Student: The target is RNA binding motif protein 11 from Cyprinidae.

Target sequence: MYRDLDKTVLVGNIHSCVTEEILFELFLQAGPVDEVRIFRDGPQASYGCVYYKHAEAVPYAVELLNGIWLYGQPIKLQRKTGG

Starting minibinder: GEIKKILRDFIKEFKKHQKEQRESLKEILKEAPKKKSKKELLEMLRELSKKNEKFWEKAEKLLEEILKENQ

The predicted pose of the binder on its target:
């Protein structure tokens, strides 16, 4: 039920054109992905959670993908460390 | 020693691969604002995944060889 924090990446600044399928395929570049969710809170830029199968993918994903431009704006990755 | 060199070379190849992977992603994603279809974008990402898979196969084989020699 509760996802392991060391296997979770928070993704901010997601353009409205980004689908969960696109986000899934992008984050798959860093390792096997269990699930992707995008949360859309009105007209604001969306955020998402990526749940990796292996904790080792999280630092790899941050190095690989943080600040990459997706539909003209840079995504912002944070590790979900509980603090 | 020989093992130390092998590990250094592996780490160097790993970091080089990650850097190349990031540059390839930048190129693919640069085109998205030019009204590339979502299907086209997904196909390009999937092709990159195939190249990454080949890298990881080679990396796994090397690590297995290192583990054999250090038993």
């Amino acid at each position: 039920m509760y996802r392991d924090l060391d296997k979770t990446v928070l993704v901010g600044n997601i353009h409205s054109c980004v689908t969960e399928e696109i986000l899934f395929e992008l984050f798959l570049q860093a390792g096997p992905v269990d699930e992707v969710r995008i949360f859309r809170d009105g007209p604001q830029a969306s955020y998402g959670c990526v749940y990796y199968k292996h904790a080792e993918a999280v630092p790899y994903a941050v190095e690989l993908l943080n600040g990459i431009w997706l539909y003209g704006q840079p995504i912002k990755l944070q590790r979900k460390t509980g603090g | 020693g020989e093992i130390k060199k092998i590990l250094r070379d592996f780490i160097k190849e790993f970091k080089k691969h990650q850097k190349e992977q990031r540059e390839s992603l930048k190129e693919i994603l640069k085109e998205a604002p030019k009204k590339k279809s979502k299907k086209e974008l997904l196909e390009m990402l999937r092709e990159l995944s195939k190249k990454n898979e080949k890298f990881w196969e080679k990396a796994e084989k090397l690590l297995e060889e290192i583990l054999k020699e250090n038993q």

The structures, and whether binding goes up or down, are computed predictions that no measurement has confirmed. What happens in the first step, with the binder mutations Phe14→Ile and Lys38→Glu?

Tutor: Predicted affinity increases, and this design becomes the parent. On the binder's second helix, Glu38 trades lysine's hydrogen bond to the target's Cys17 backbone for one to Thr19, though it sits near the target's like-charged Glu21. On the first helix, Ile14 largely withdraws from target Tyr60, while binder Gln21 gains packing against that ring. Either mutation could be responsible.

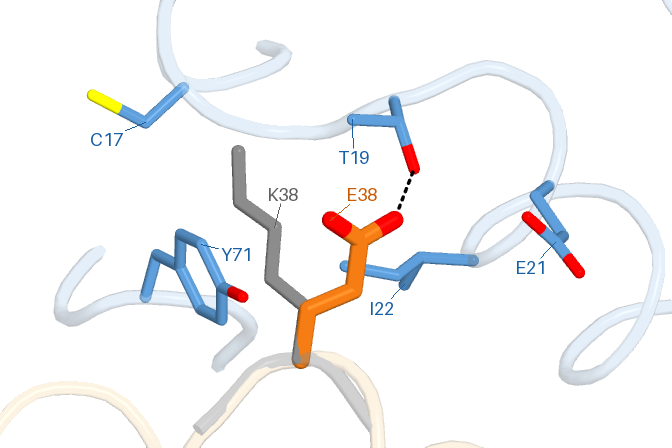
Lys38→Glu near target Cys17, Thr19 and Glu21, with the old side chain gray, the new one orange and target residues blue. Here and below, any dashes link polar atoms that lie close in one sampled model; the text counts only contacts that most of the models share.

Student: From that parent, what about Arg22→Ile, Glu38→Met and Asn52→Tyr?

Tutor: Predicted affinity decreases sharply, and the binder has no reliable placement. In the parent, Arg22 hydrogen-bonds to the target backbone at Leu64 and Asn66, Glu38 to target Thr19, and Asn52 to target Gln29. Isoleucine and methionine cannot replace such bonds, which may contribute.

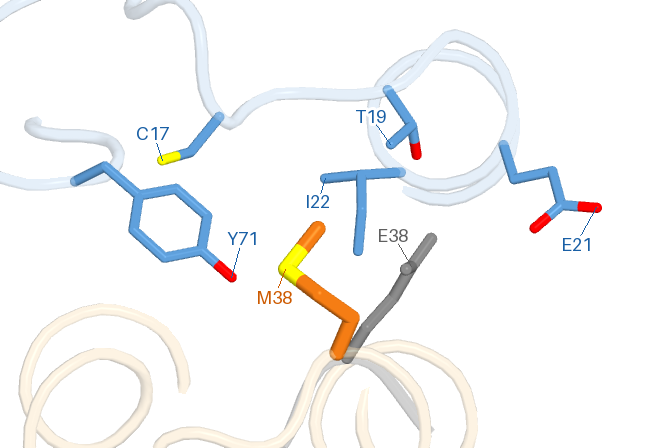
Glu38→Met beside target Thr19, Glu21 and Ile22.

Student: How do Gln18→Tyr, Leu45→His and Leu48→His fare?

Tutor: There is a large decrease in predicted affinity, with no dependable structure to inspect. The parent's Gln18 bonds to the backbone of target Tyr60, and the leucines lie against target Glu25 and Gln29. Rigid rings may fit these sites poorly.

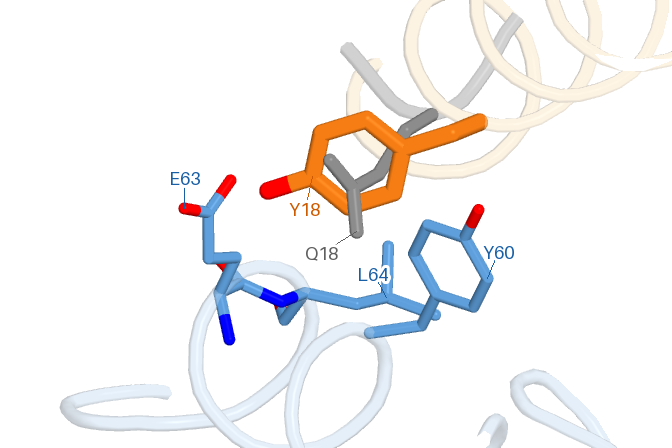
Gln18→Tyr with target Tyr60, Glu63 and Leu64.

Student: And Leu29→Phe, Leu42→Pro and Asn52→Tyr?

Tutor: Predicted affinity decreases greatly. Phe29 reaches beyond target Leu70 to Leu26 and Ile68, but Pro42 loses contact with target Glu25, and the hydrogen bonds from binder positions 38 and 52 disappear. Proline lacks the backbone hydrogen a helix needs, so it may distort the second helix.

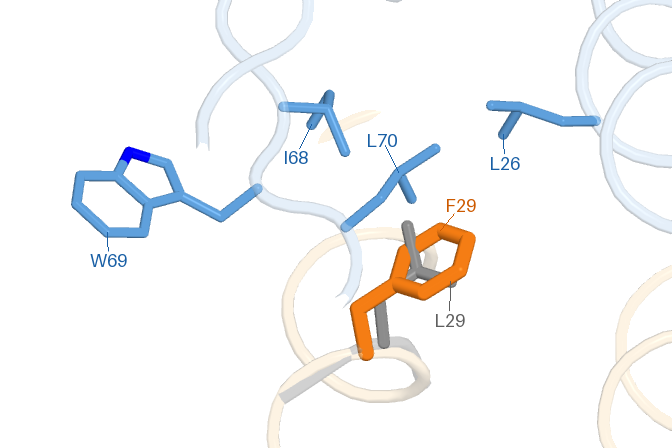
Leu29→Phe among target Leu26, Ile68 and Leu70.

Student: What comes of Gln18→Met, Glu38→Arg and Arg46→Lys?

Tutor: A decrease in predicted affinity. All three keep their packing partners, but their polar links to the target go: the hydrogen bonds to the Tyr60 backbone and Thr19, and the salt bridge to Glu25. Packing alone seems not to compensate, and keeping a positive charge does not guarantee keeping a bridge.

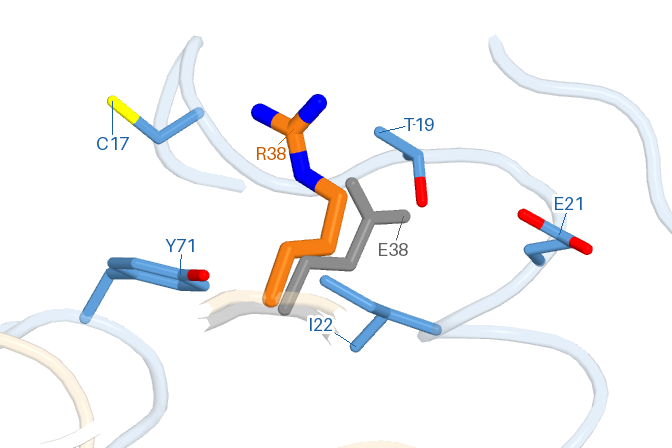
Glu38→Arg near target Thr19, Glu21 and Ile22.

Student: Suppose Leu29→Phe comes with Leu45→Thr and Leu48→Thr instead?

Tutor: Predicted affinity again decreases steeply. Phe29 meets target Ile22, Leu26 and Leu70, while binder Leu41 loses its contact with Ile22. The threonines retain the leucines' partners but offer less nonpolar surface and favor helices less. Both Phe29 designs do badly, though neither isolates that mutation.

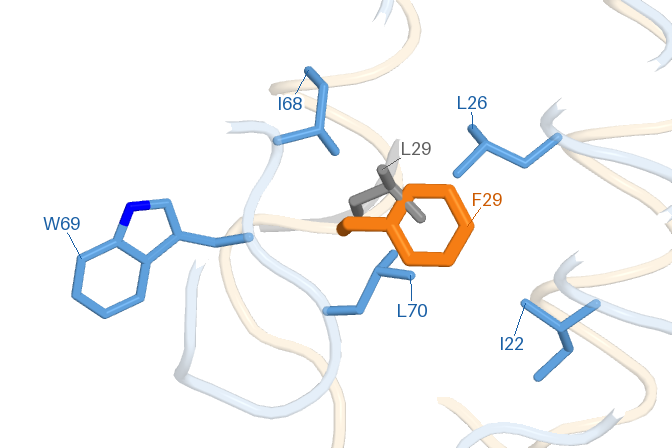
Leu29→Phe with target Ile22, Leu26 and Leu70.

Student: What do Gln18→Asp and Leu42→Tyr do?

Tutor: They bring a large decrease in predicted affinity and leave the binding geometry uncertain. Aspartate would put a shorter, negative side chain near target Glu63. Tyrosine may be too bulky where Leu42 rests against target Glu21, Ile22 and Glu25.

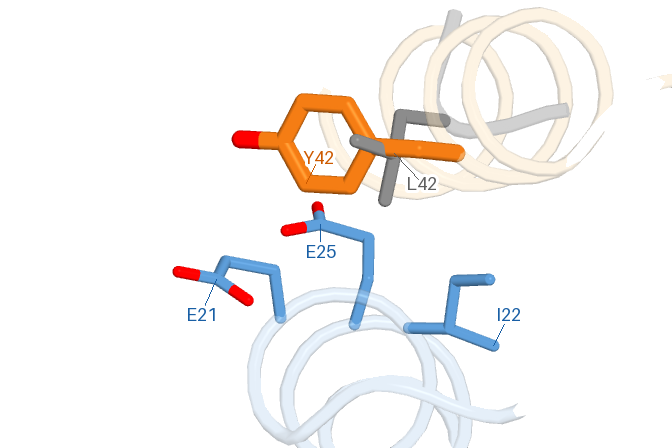
Leu42→Tyr facing target Glu21, Ile22 and Glu25.

Student: How about Gln18→Arg with Ser49→Leu?

Tutor: Predicted affinity is about the same, so the parent stays. Arg18 still lies along target Tyr60, Glu63 and Leu64, without glutamine's backbone bond. Leu49 exchanges a hydrogen bond to target Gln29 for packing against it and neighboring Leu28. Those bonds appear dispensable, or else new packing offsets them.

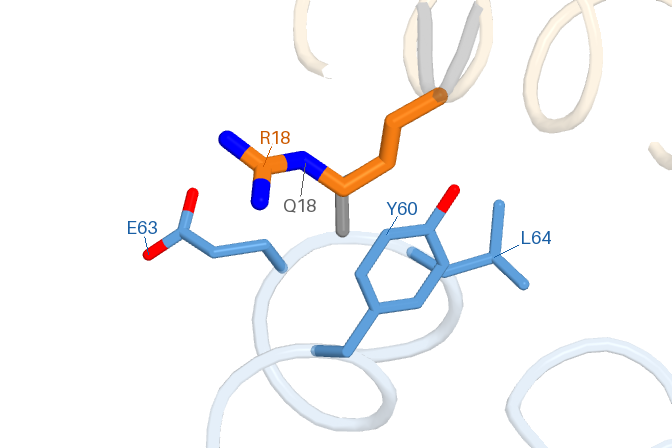
Gln18→Arg alongside target Tyr60, Glu63 and Leu64.

Student: And Leu48→Glu with Asn52→Val?

Tutor: Predicted affinity holds roughly steady, and neither is kept. Glu48 touches target Gln29 as leucine does, while Val52 gives up asparagine's hydrogen bond and only grazes that residue. This suggests the bond from position 52 is not essential.

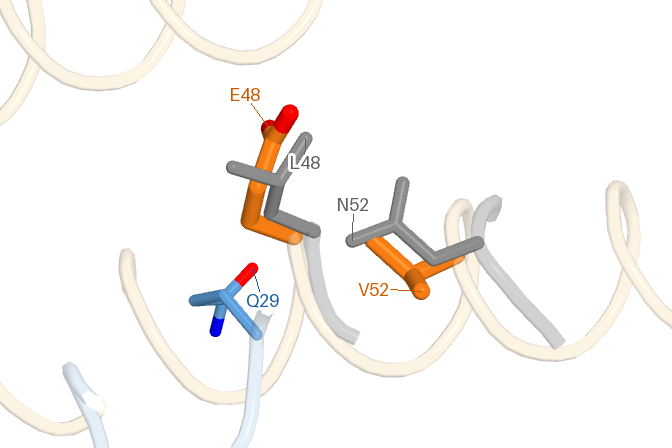
Leu48→Glu and Asn52→Val around target Gln29.

Student: What follows from His17→Phe, Leu41→Trp and Arg46→His?

Tutor: Predicted affinity decreases markedly, and no trustworthy complex emerges. The parent's His17 hardly reaches the target, so the other sites are likelier causes. Tryptophan may crowd Leu41's place beside target Ile22 and Tyr71, and mostly neutral histidine is a poor replacement in the salt bridge to target Glu25.

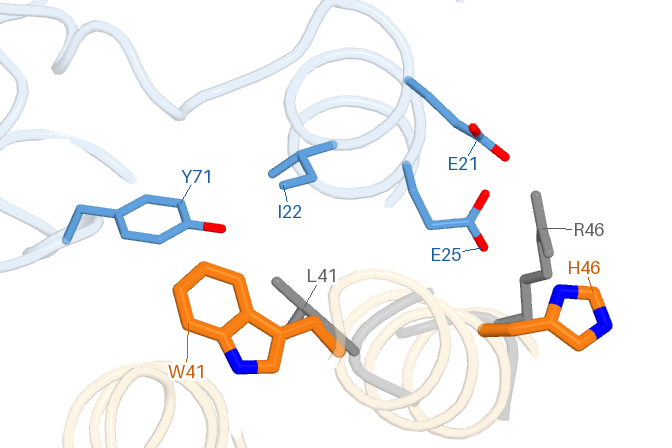
Leu41→Trp and Arg46→His near target Ile22, Glu25 and Tyr71.

Student: What about the step with Pro33→Glu, Ser49→Lys and Asn52→Val?

Tutor: Predicted affinity increases, and all three pass into the new parent. Lys49 replaces serine's bond to target Gln29 with a salt bridge to target Glu25 and packing against Leu28, suiting its charged tip and long nonpolar stem. Glu33 keeps proline's contact with target Tyr71, and Val52 again loses its bond to Gln29. Binder Leu29 and Leu45 also gain contact with target Ile68 and Leu26, respectively. Lys49 is a plausible cause, but it is not tested alone.

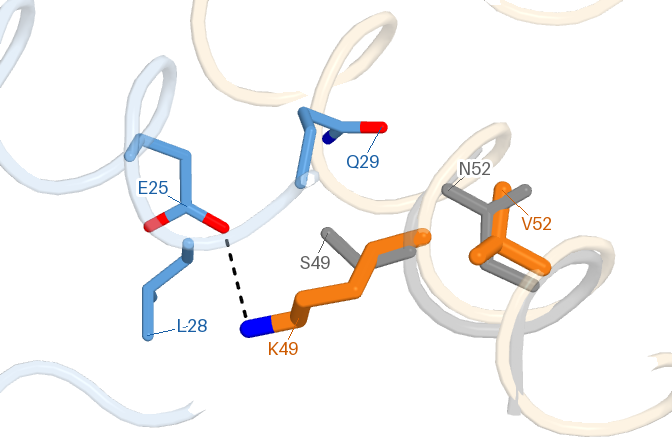
Ser49→Lys and Asn52→Val beside target Glu25, Leu28 and Gln29.

Student: On this parent, what do Leu42→Lys and Leu48→Phe give?

Tutor: Predicted affinity decreases. Lys42 loses leucine's contact with target Glu25, and Phe48 scarcely meets target Gln29. The salt bridge from binder Lys49 also disappears, so part of the cost may arise at an unmutated position.

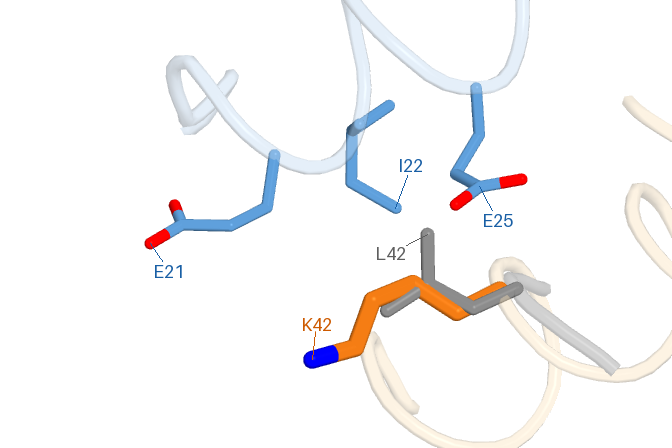
Leu42→Lys by target Glu21, Ile22 and Glu25.

Student: And Gln18→Arg, Ser24→Val and Leu25→Ile?

Tutor: Predicted affinity is essentially unchanged, and the parent is retained. Ile25 keeps target Gln29 and Leu64 as partners and adds Leu65 and Ile68. Arg18 again loses the backbone bond, and position 24 has no lasting target contact either way. Wider packing at one site need not mean a net gain.

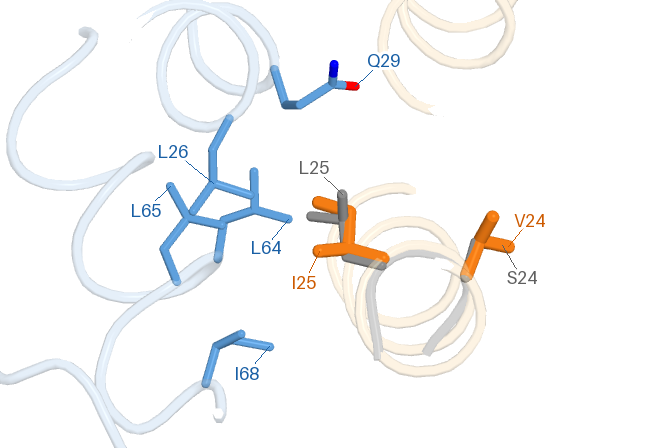
Leu25→Ile and Ser24→Val with target Gln29, Leu64, Leu65 and Ile68.

Student: How do Leu25→Ala, Leu45→Phe and Val52→Ala turn out?

Tutor: The decrease in predicted affinity is large, and the binder cannot be placed with confidence. Alanine removes most of the side chain that covers target Gln29 and Leu64 from position 25. Phenylalanine may overfill Leu45's site against target Glu25 and Leu26.

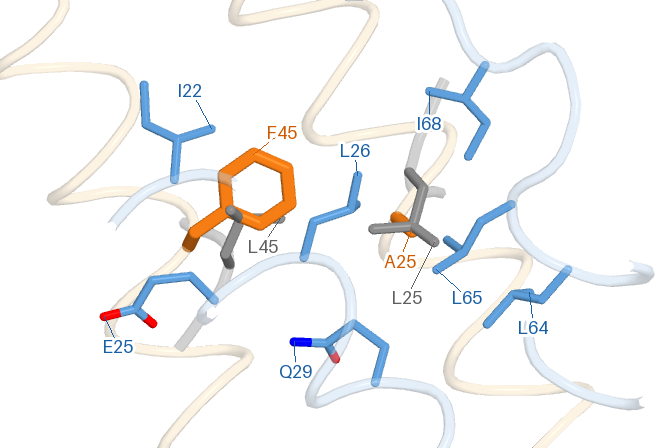
Leu45→Phe and Leu25→Ala among target Glu25, Leu26, Gln29 and Leu64.

Student: What happens with Gln21→Val, Lys26→Val and Leu41→Val?

Tutor: This step decreases predicted affinity. Val26 and Val41 preserve contact with target Ile68 and Ile22. Val21 still touches target Leu64 but cannot make glutamine's hydrogen bonds to target Tyr60 and the Gln29 backbone. Binder Gln18 loses its backbone bond too, so lost polar links are a reasonable explanation, along with valine's low helix preference.

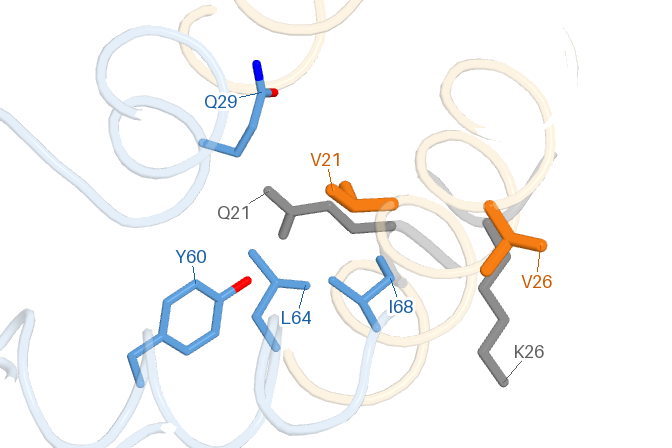
Gln21→Val and Lys26→Val near target Gln29, Tyr60, Leu64 and Ile68.

Student: What about Glu27→Lys and Leu62→Lys?

Tutor: Predicted affinity hardly moves, and the parent stands. Neither position consistently touches the target before or after, which fits that result, although binder Glu33 loses contact with target Tyr71.

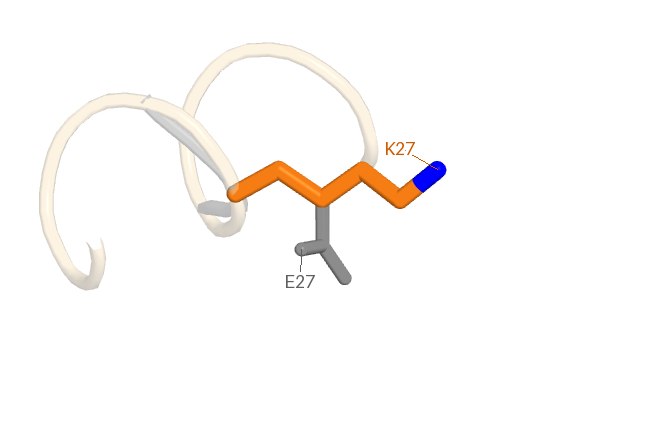
Glu27→Lys, with no target residue near enough to be drawn.

Student: And Arg22→Tyr with Leu45→Arg?

Tutor: Predicted affinity decreases strongly, without a credible bound arrangement. Tyrosine probably cannot reproduce Arg22's bonds to the target backbone. Arg45 might seem a match for target Glu25, but it would also bring a charge to leucine's place against the target's nonpolar Leu26.

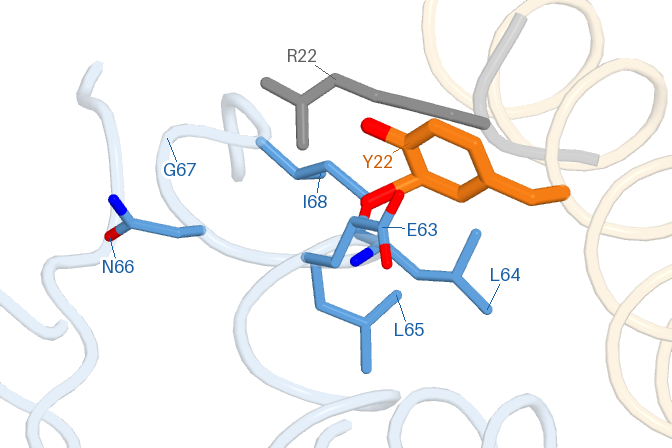
Arg22→Tyr beside target Leu64, Asn66 and Ile68.

Student: What is the effect of Gln21→Trp, Arg46→Asn and Val52→Leu?

Tutor: A steep decrease in predicted affinity. Trp21 bonds to target Gln29 but no longer to Tyr60, and Leu52 gains packing against Gln29. The short, neutral Asn46 loses the salt bridges to target Glu21 and Glu25, and binder Lys49 loses its bridge as well. Leaving that acidic patch unpaired may outweigh the new contacts.

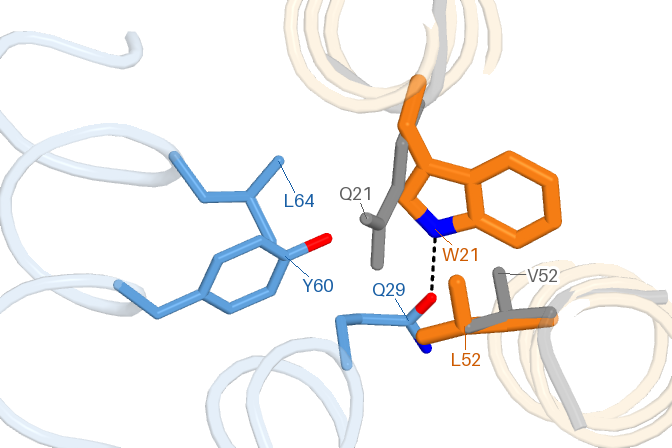
Gln21→Trp and Val52→Leu with target Gln29, Tyr60 and Leu64.

Student: How about Arg22→Val and Leu42→His?

Tutor: Predicted affinity decreases by a wide margin, and the docking is too uncertain to read contacts. Valine's side chain cannot donate Arg22's hydrogen bonds, and histidine puts a polar ring where leucine meets target Ile22. Either could be costly.

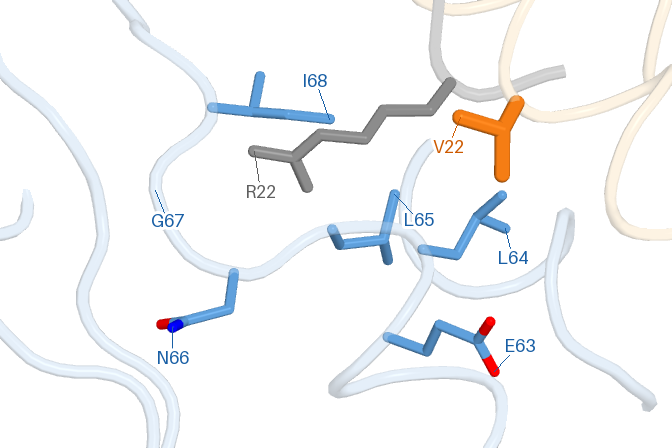
Arg22→Val near target Leu64, Asn66 and Ile68.

Student: Which design comes out best overall?

Tutor: The current parent, carrying Phe14→Ile, Pro33→Glu, Lys38→Glu, Ser49→Lys and Asn52→Val. Its predicted affinity is far higher than the starting design's, and its interface is modelled with confidence.

Its sequence: GEIKKILRDFIKEIKKHQKEQRESLKEILKEAEKKKSEKELLEMLRELKKKVEKFWEKAEKLLEEILKENQ

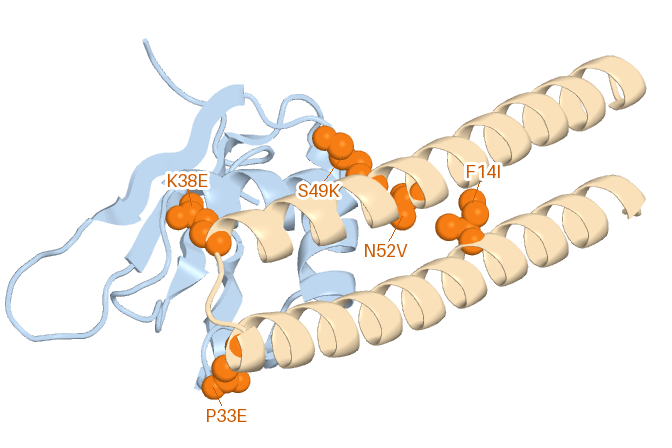
The final complex, with the target pale blue, the binder pale orange and side chains that differ from the start as orange spheres.

Student: So what does this target want from a binder?

Tutor: On the binder's first helix, the predictions favor hydrogen bonding beside nonpolar packing. Gln21 links target Gln29 and Tyr60, and Arg22 reaches the target backbone at Leu64 and Asn66. Aliphatic side chains at 25 and 29 cover target Leu64 and Ile68, with isoleucine tolerated at 25. Position 18 accepts glutamine or arginine, both long and polar.

On the second helix, they favor leucines at 41, 42 and 45 against the target's Ile22, Glu25 and Leu26, with long positive side chains nearby: Arg46 for target Glu21 and Glu25, and Lys49 for Glu25. Binder Glu38 supplies a hydrogen bond to target Thr19, whereas position 52 can do without one.

Because the mutations come in groups, single-site lessons remain inferences. Still, the predictions disfavor designs that replace binder Gln21, Arg22 or Arg46, or that swap those three leucines for rings, charges, smaller side chains or proline.